Substitutions in a minibinder against phosphoesterase HXTX

The target is phosphoesterase HXTX from Natranaerobiales, or possibly one domain of it: MSMENKLFLVAIPRGRLLSVASSIQRKLNEIFDIYDEKLPPLHVTIDHLTINNQDEYDKAVQIIENICHSKPPFNLQVNGFSFFGPPHKSINLYVEKTTQLQDLSLEIHEALEQEGLSSRPIYNEWEYHISLINTTFALREWSETEFTKAKELVKEWNVNMSCKVEWLELWKPKFQPHLEIEEFFTLGKGEN

The starting minibinder is: MHERENPESEAVIKLLKKFREILEENGEYPDELLPFMMIVDDMAGTPEFPEVAEEILEYLESQ

Co-folded model of the target and the binder:
């Protein structure tokens, strides 16, 4: 397994949703001092890719591009918060599993998996989310008491909003420089 | 509100401690670790998470 072979297909929150999500992430970080000044980029993961060479890369890009071209822009609907519990401990925005999101994600996953390019496991209850604060990216151990406090704090906040997703991005994760965006996949008008 | 508990797993605990050890030794997370950190963040709370954590831990320890 090579770290350089992992790519991530993502949808990006935009507009007011991005503004609100960013504000909440900053506020949680100010309270708990989890990250430094560089906060993890907000995103919704659609698929994980394992790409071993240029031919596999080109094939994956063609598959994703073709599918995206045949699908319309859709609403990324956020409805409140979700939590992944200890030992991981994550505070997330909950992304609704709408028909449009699920159909796009599943079609891409199945096409990539047929070619051995998807490394996302098959999990029927996959929860789409936007991670705000989590143990994996934390620069210090944050406690279960702090996690419980964070959960209580966000219960007072209401987030029920959406943004329109008009493209997907293919990410190669890096801290330095920033994350590399390898591709942009524009969604089409939905020819079906 | 939606809450998901992770299955109990020594591998998950060890993996998170391994990430912490790498951070402490280097003063920062290296770029090479970031893809695994994203996978863990995406997989938390899934039935496959312990097995994925074990695979990542074995890889990191083999390096």

Every structure and every change in binding described here comes from prediction, not measurement.

1. Problem: Can you tell whether L34A improves the binder's predicted affinity for the target? Solution: Yes, predicted affinity improves. In the binder's second helix, L34 rests against target F137, P173, K174 and F175. Alanine gives up F137 but keeps the others. Binder M38 now reaches target H43 and binder R4 reaches target F84, although binder R20 loses a hydrogen bond to the backbone of target A138. The smaller side chain may let the helix settle more comfortably. This mutant becomes the template, the best design so far and the one that receives the next substitution.

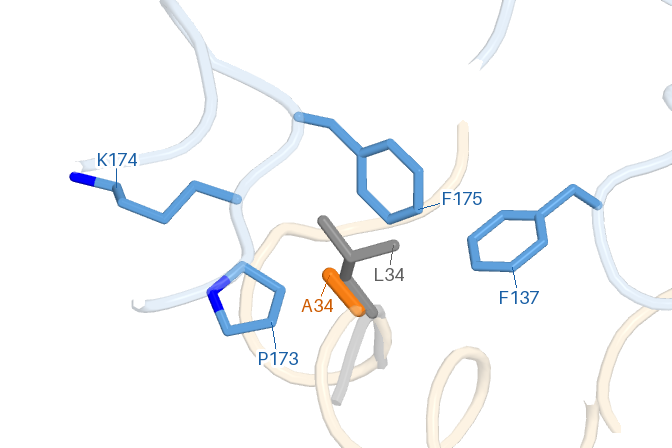
L34A beside target F137, P173, K174 and F175, with the old side chain in gray, the new one in orange and the target's residues in blue. These views use one predicted model apiece and draw its polar contacts as dashes; some don't hold up in repeat predictions, and the text doesn't count them.

2. Problem: Does H2R reduce the binder's predicted affinity? Solution: No, it leaves it about as it is. H2 lies in the binder's short strand, pairing backbone to backbone with target F81 and F83 while touching S82 and Y94. Arginine keeps all of this except the F81 pairing, and adds a hydrogen bond to the backbone of target N79. The trade seems even, and the template is unchanged.

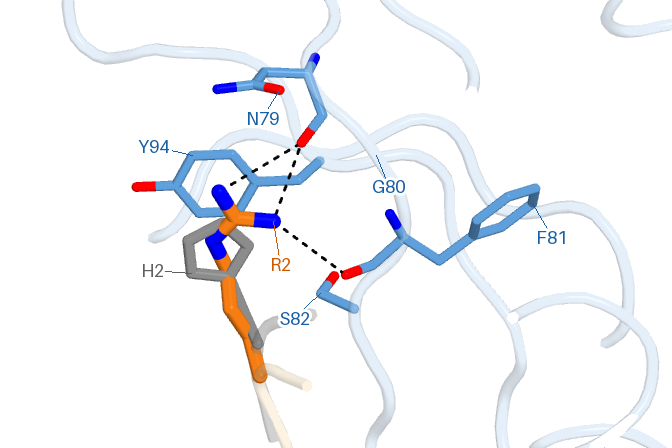
H2R with target N79, G80, F81, S82 and Y94.

3. Problem: What is your verdict on M37L: a help, a hindrance or neither for predicted binding? Solution: A hindrance, as modelled. Both side chains meet target T136, F137 and F175 from the second helix. However, binder R20 and Y29 lose their hydrogen bonds to the backbone of target T135 and A138, respectively. Branched leucine may fit less easily than flexible methionine and so shift its neighbours. The template keeps M37.

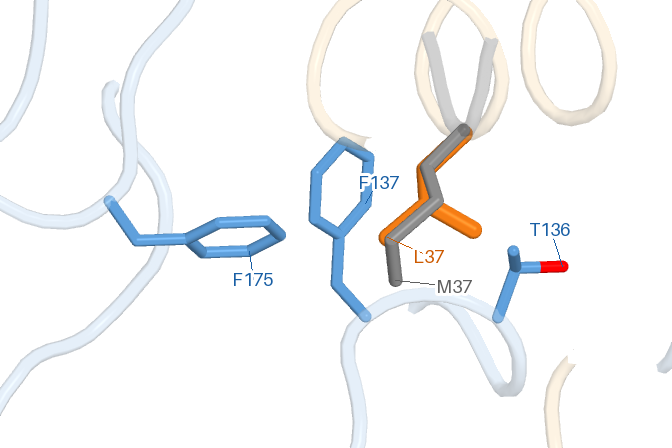
M37L with target T136, F137 and F175.

4. Problem: Would you say that H2L+D31N+F49L improves predicted affinity? Solution: Yes, it is predicted to improve. L2 preserves the strand pairing and histidine's other contacts, and also touches target E127. N31, in the second helix, retains aspartate's hydrogen bonds to the backbone of target F175 and Q176, sheds a negative charge and fits closer to Q176. Position 49, in the third helix, has no lasting contact with the target before or after. No single substitution can be given the credit, and all three enter the template.

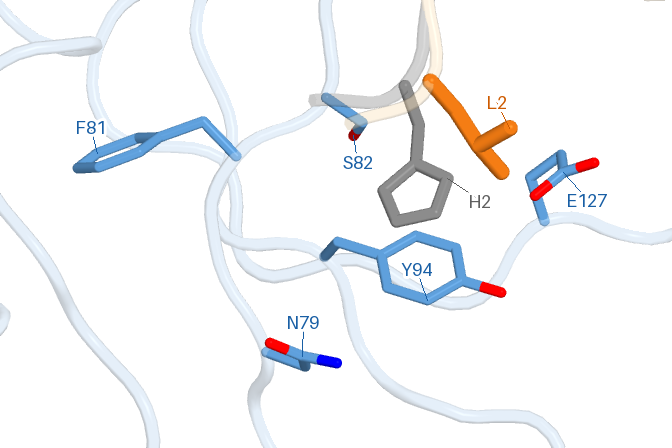
H2L with target N79, F81, S82, Y94 and E127.

5. Problem: Does D42G lower the computed affinity? Solution: Yes, it lowers it sharply. From the second helix, D42 hydrogen-bonds to target T45 and H48 and leans against W126. Glycine has no side chain to make those bonds and only grazes target W126 and H129. The likely cost is a lost polar anchor, perhaps compounded by glycine's tendency to loosen helices. D42 stays.

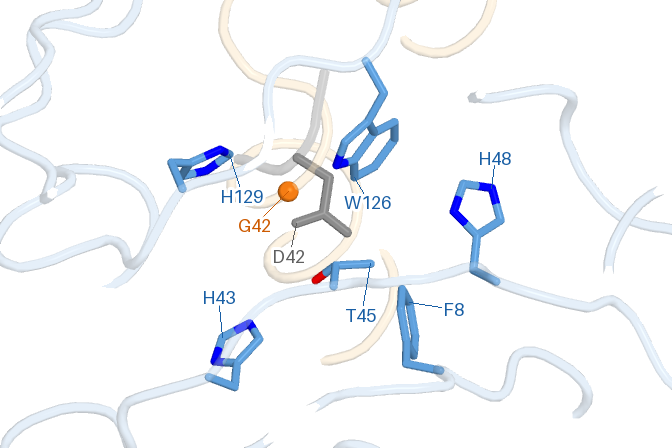
D42G with target F8, H43, T45, H48, W126 and H129.

6. Problem: Is A34R+D41P+Y59P expected to help binding, hinder it or do neither? Solution: It is predicted to hinder it severely. In the template, A34 sits against target P173, K174 and F175, D41 hydrogen-bonds to target N134 and touches F137, and Y59 touches target M3. The mutant cannot be placed reliably on the target, so its contacts are unknown. Prolines could disrupt the second and third helices, and arginine could crowd position 34, but these effects cannot be separated. None is carried forward.

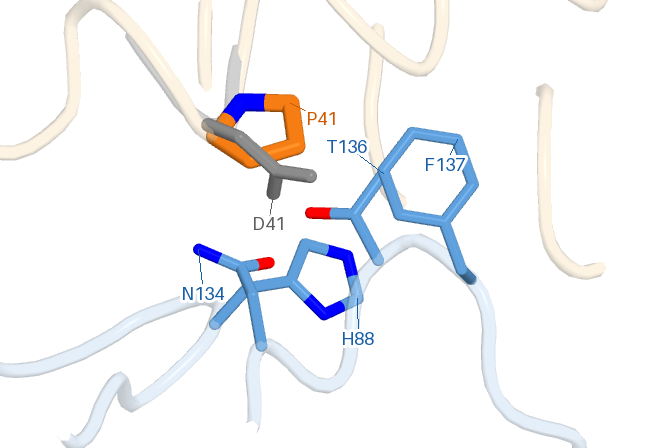
D41P with target H88, N134, T136 and F137.

7. Problem: Can you tell whether L2K improves predicted affinity? Solution: No, predicted affinity is steady. Lysine keeps the backbone pairing with target F83 but loses leucine's pairing with F81 and its contacts with S82, Y94 and E127. Together with H2R, this suggests that the side chain here matters little, perhaps because the backbone link to F83 survives in every version. The template keeps L2.

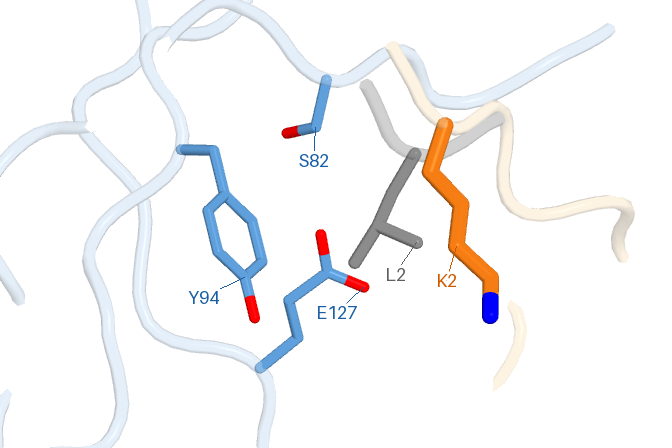
L2K with target S82, Y94 and E127.

8. Problem: Does N6Q reduce the binder's modelled affinity? Solution: Yes, it reduces it greatly. N6, in the loop after the binder's strand, hydrogen-bonds to the backbone of target G85. Glutamine carries the same amide on a longer arm, yet loses that bond and merely brushes target P86. The extra methylene probably puts the amide out of register. N6 stays.

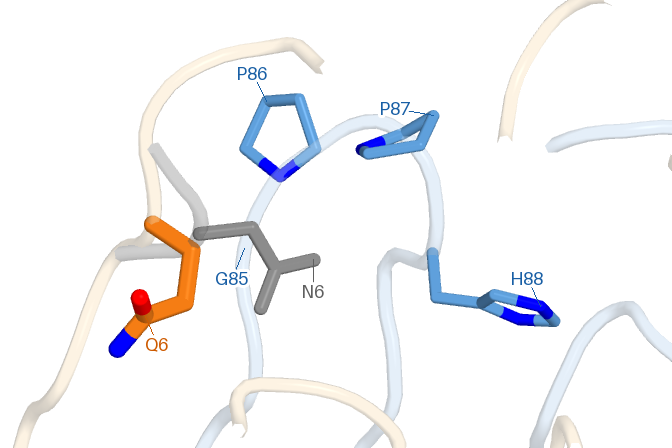
N6Q with target G85, P86, P87 and H88.

9. Problem: How do you judge A34V+F36L+Y59I: a predicted help, a hindrance or neither? Solution: A large hindrance, by prediction. V34 touches the same target residues as alanine. L36, also in the second helix, keeps target M3 and adds target M1, while I59 exchanges the former for the latter. Elsewhere, binder M37 loses target F175 and binder L16 loses target P87. Valine's branching and the removal of two aromatic rings are both possible causes, but the contacts do not single one out. The template stands.

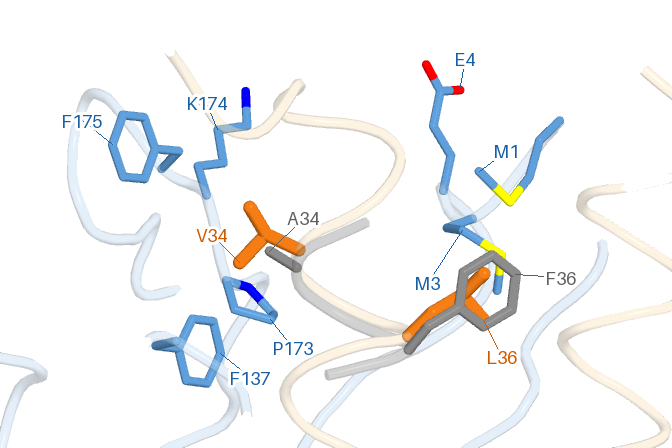
A34V and F36L with target M1, M3, E4, F137, P173, K174 and F175.

10. Problem: Would L23Y improve the computed affinity? Solution: No, computed affinity drops. Leucine and tyrosine both touch target L139 from the first helix. With tyrosine, however, binder V12 and L16 leave target P87, and binder M38 leaves target F137. The bulky ring may displace the helix while finding no new partner. The template keeps L23.

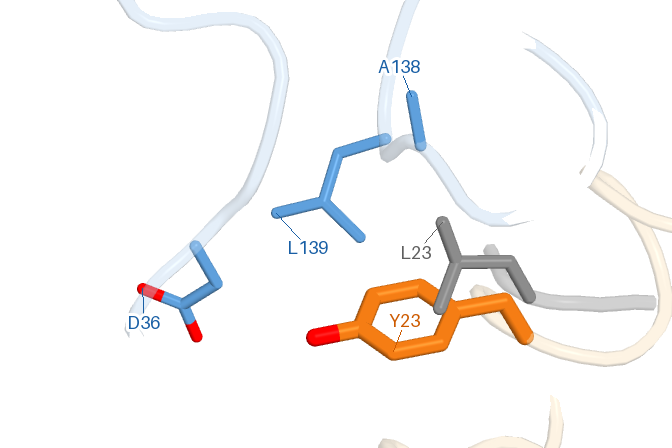
L23Y with target D36, A138 and L139.

11. Problem: Does P35L weaken predicted binding? Solution: Yes, it weakens it drastically in the model. P35, early in the second helix, nestles against target K6 and F8. With leucine, no trustworthy arrangement of the complex emerges, so there are no new contacts to compare. Proline's compact, rigid ring may both shape this turn of the helix and fit a space too tight for leucine. P35 stays.

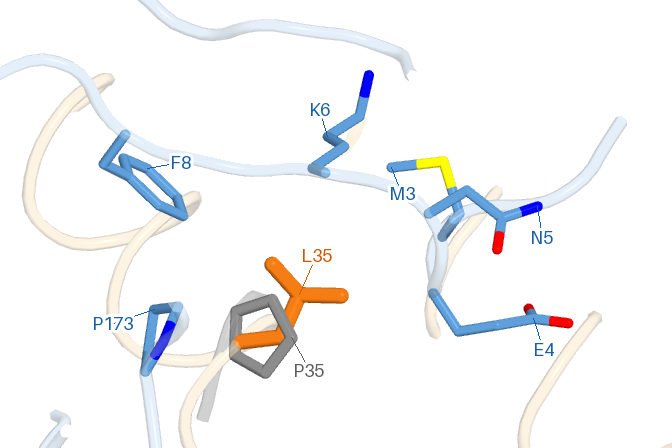
P35L with target M3, E4, N5, K6, F8 and P173.

12. Problem: What is your verdict on I13V+E32N+A34T: a help, a hindrance or neither for modelled binding? Solution: A major predicted hindrance. In the template, I13 in the first helix touches target P87, E32 in the second touches target M3, and A34 meets target P173, K174 and F175. The mutant's position on the target is too uncertain to interpret. Like the mutants carrying R34 and V34, it enlarges position 34, but in each case other substitutions could be responsible. The template is unchanged.

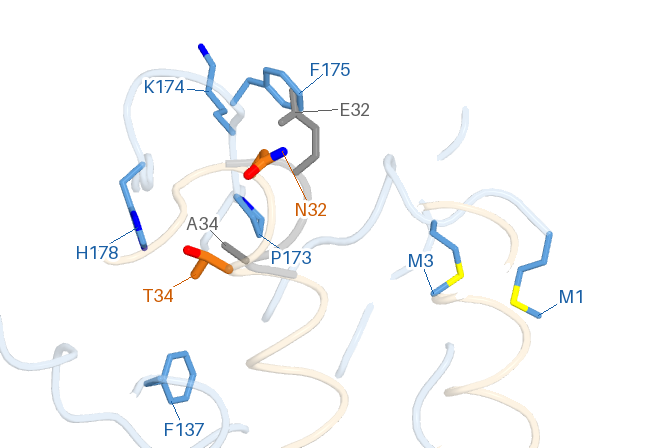
A34T and E32N with target M1, M3, F137, P173, K174, F175 and H178.

13. Problem: Can you tell whether L16V improves modelled affinity? Solution: No, modelled affinity falls. L16 reaches from the first helix to target P87. Valine loses that contact and only skims target E141, and a new hydrogen bond between binder N6 and target H88 does not make up the difference. Valine is probably too short to cover the proline ring, and it also suits helices less well. L16 stays.

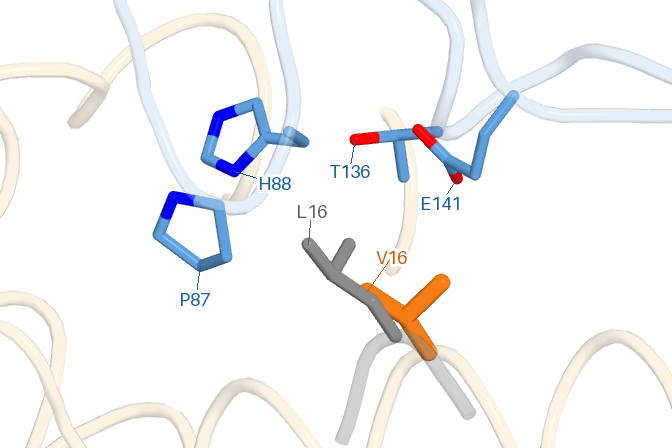
L16V with target P87, H88, T136 and E141.

14. Problem: Does D42A reduce predicted affinity? Solution: Yes, the predicted loss is large. Alanine still touches target T45, but the hydrogen bonds to T45 and H48 disappear, as does the contact with W126. Binder P35 and D41 also lose close contact with target F8 and N134, respectively. Since alanine favors helices, glycine's flexibility is unlikely to be the whole explanation for D42G. Both results point to the missing carboxylate, and the template keeps D42.

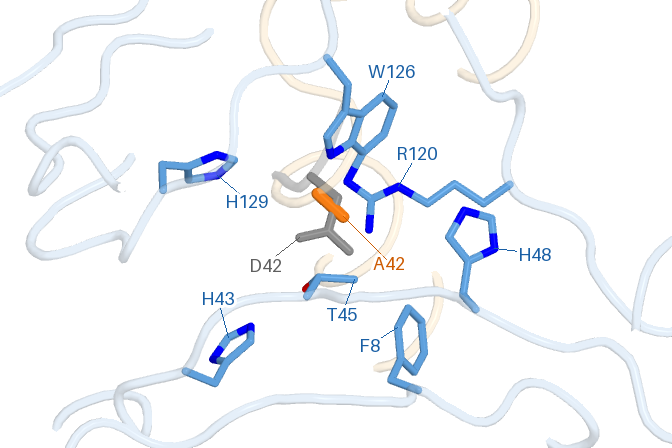
D42A with target F8, H43, T45, H48, R120, W126 and H129.

15. Problem: Is E48S a help, a hindrance or neither for computed binding? Solution: Neither, really, as computed. E48 in the third helix lies against target P121 and Y123. Serine gives up P121 but stays beside Y123 and hydrogen-bonds to it. The new bond may offset the lost contact, and the negative charge appears dispensable. The template retains E48.

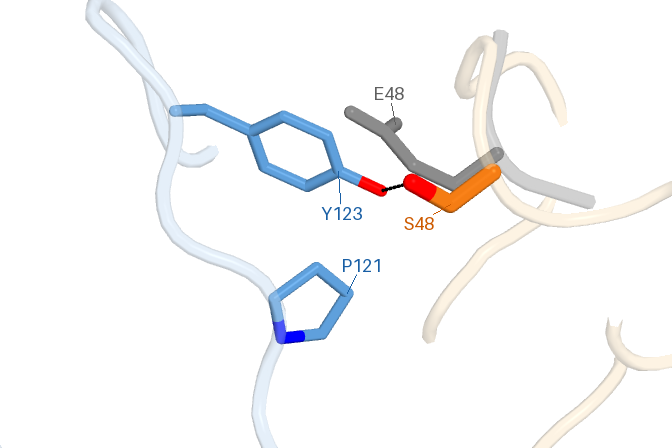
E48S with target P121 and Y123.

16. Problem: Would you say that A44N improves predicted affinity? Solution: Yes, predicted affinity rises. A44, in the loop after the second helix, touches target F84 and H88. Asparagine keeps both contacts and adds hydrogen bonds to target S90 and the backbone of H88. Nearby, the backbone of binder V40 also bonds to target H88. The amide seems to satisfy polar groups that alanine's methyl cannot. This mutant becomes the template.

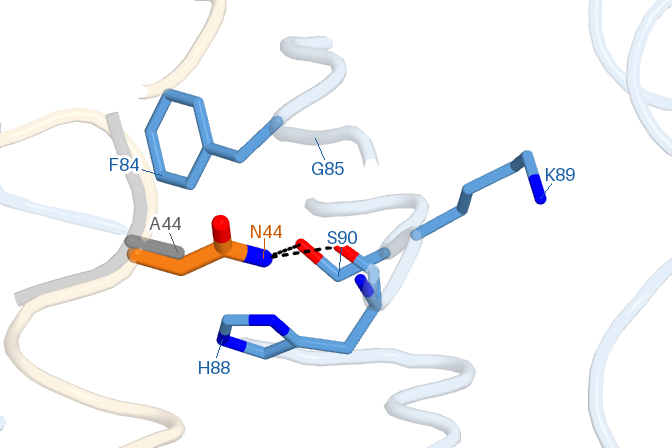
A44N with target F84, G85, H88, K89 and S90.

17. Problem: Does M37P+I39L+E55D lower the binder's expected affinity? Solution: Yes, it is predicted to lower it. P37 loses target F137 and F175 and scarcely reaches T136. L39, in the same helix, keeps target H48 but lets go of K6 and F8. D55, in the third helix, lacks glutamate's contact with target M1. Binder Y29 also loses its hydrogen bond to target A138. Thinner hydrophobic contact and a proline within a helix are plausible causes, though each substitution's share is unknown. None is kept.

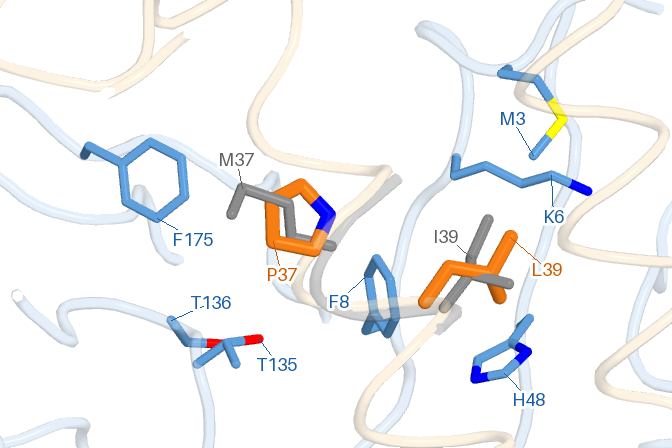
I39L and M37P with target M3, K6, F8, H48, T135, T136 and F175.

18. Problem: How do you judge L16Y+R20E+E48D: a predicted help, a hindrance or neither? Solution: A severe hindrance, as modelled. Y16 keeps target H88 but loses P87. R20, also in the first helix, hydrogen-bonds to the backbone of target T135 and A138, and glutamate holds neither. D48 keeps target P121 and adds Y123. Binder Y29 and V40 lose their hydrogen bonds to target A138 and H88, respectively. R20E is a reasonable suspect, since a carboxylate cannot donate hydrogen bonds to backbone carbonyls, but it is not tested alone. The template stands.

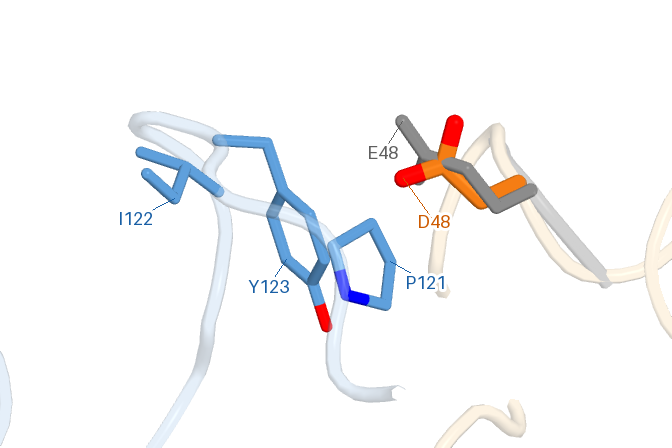
E48D with target P121, I122 and Y123.

The best design overall is the mutant from problem 16, which carries H2L+D31N+L34A+F49L+A44N. It is predicted to bind far better than the starting design, and its interface is modelled with confidence.

Its sequence is: MLERENPESEAVIKLLKKFREILEENGEYPNELAPFMMIVDDMNGTPELPEVAEEILEYLESQ

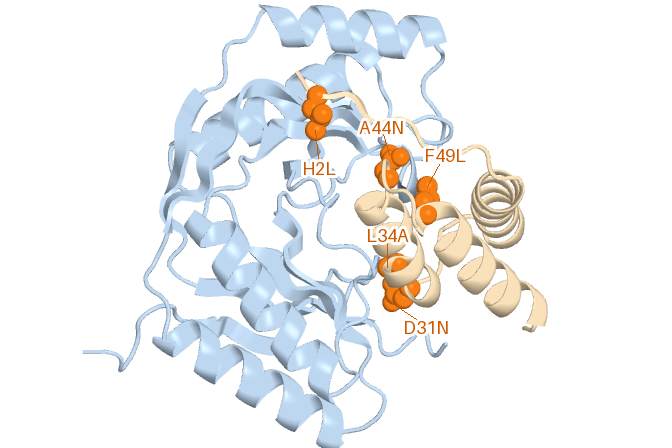
The whole final complex, with the target in pale blue, the binder in pale orange and the side chains that differ from the start as orange spheres.

The predictions favor a binder whose second helix carries much of the interface. They favor aspartate at 42 to hydrogen-bond with target T45 and H48, proline at 35 against target K6 and F8, and methionine at 37 against target T136, F137 and F175. Small alanine does better than leucine at 34, and asparagine does better than alanine at 44, where it reaches target H88 and S90.

Around that helix, the models favor asparagine at 6 for the target backbone at G85 and P86, leucine at 16 against target P87, and leucine at 23 against target L139. Arginine at 20 and the strand pairing with target F83 also seem worth preserving, though neither is tested in isolation. Binder positions 2 and 48 tolerate some variety.

The predictions argue against stripping the carboxylate from 42, lengthening 6, shortening 16, enlarging 23, or putting leucine at 35 or 37. With less certainty, because these substitutions come only in combinations, they also discourage new prolines within helices, branched or long replacements for A34, and a charge reversal at 20.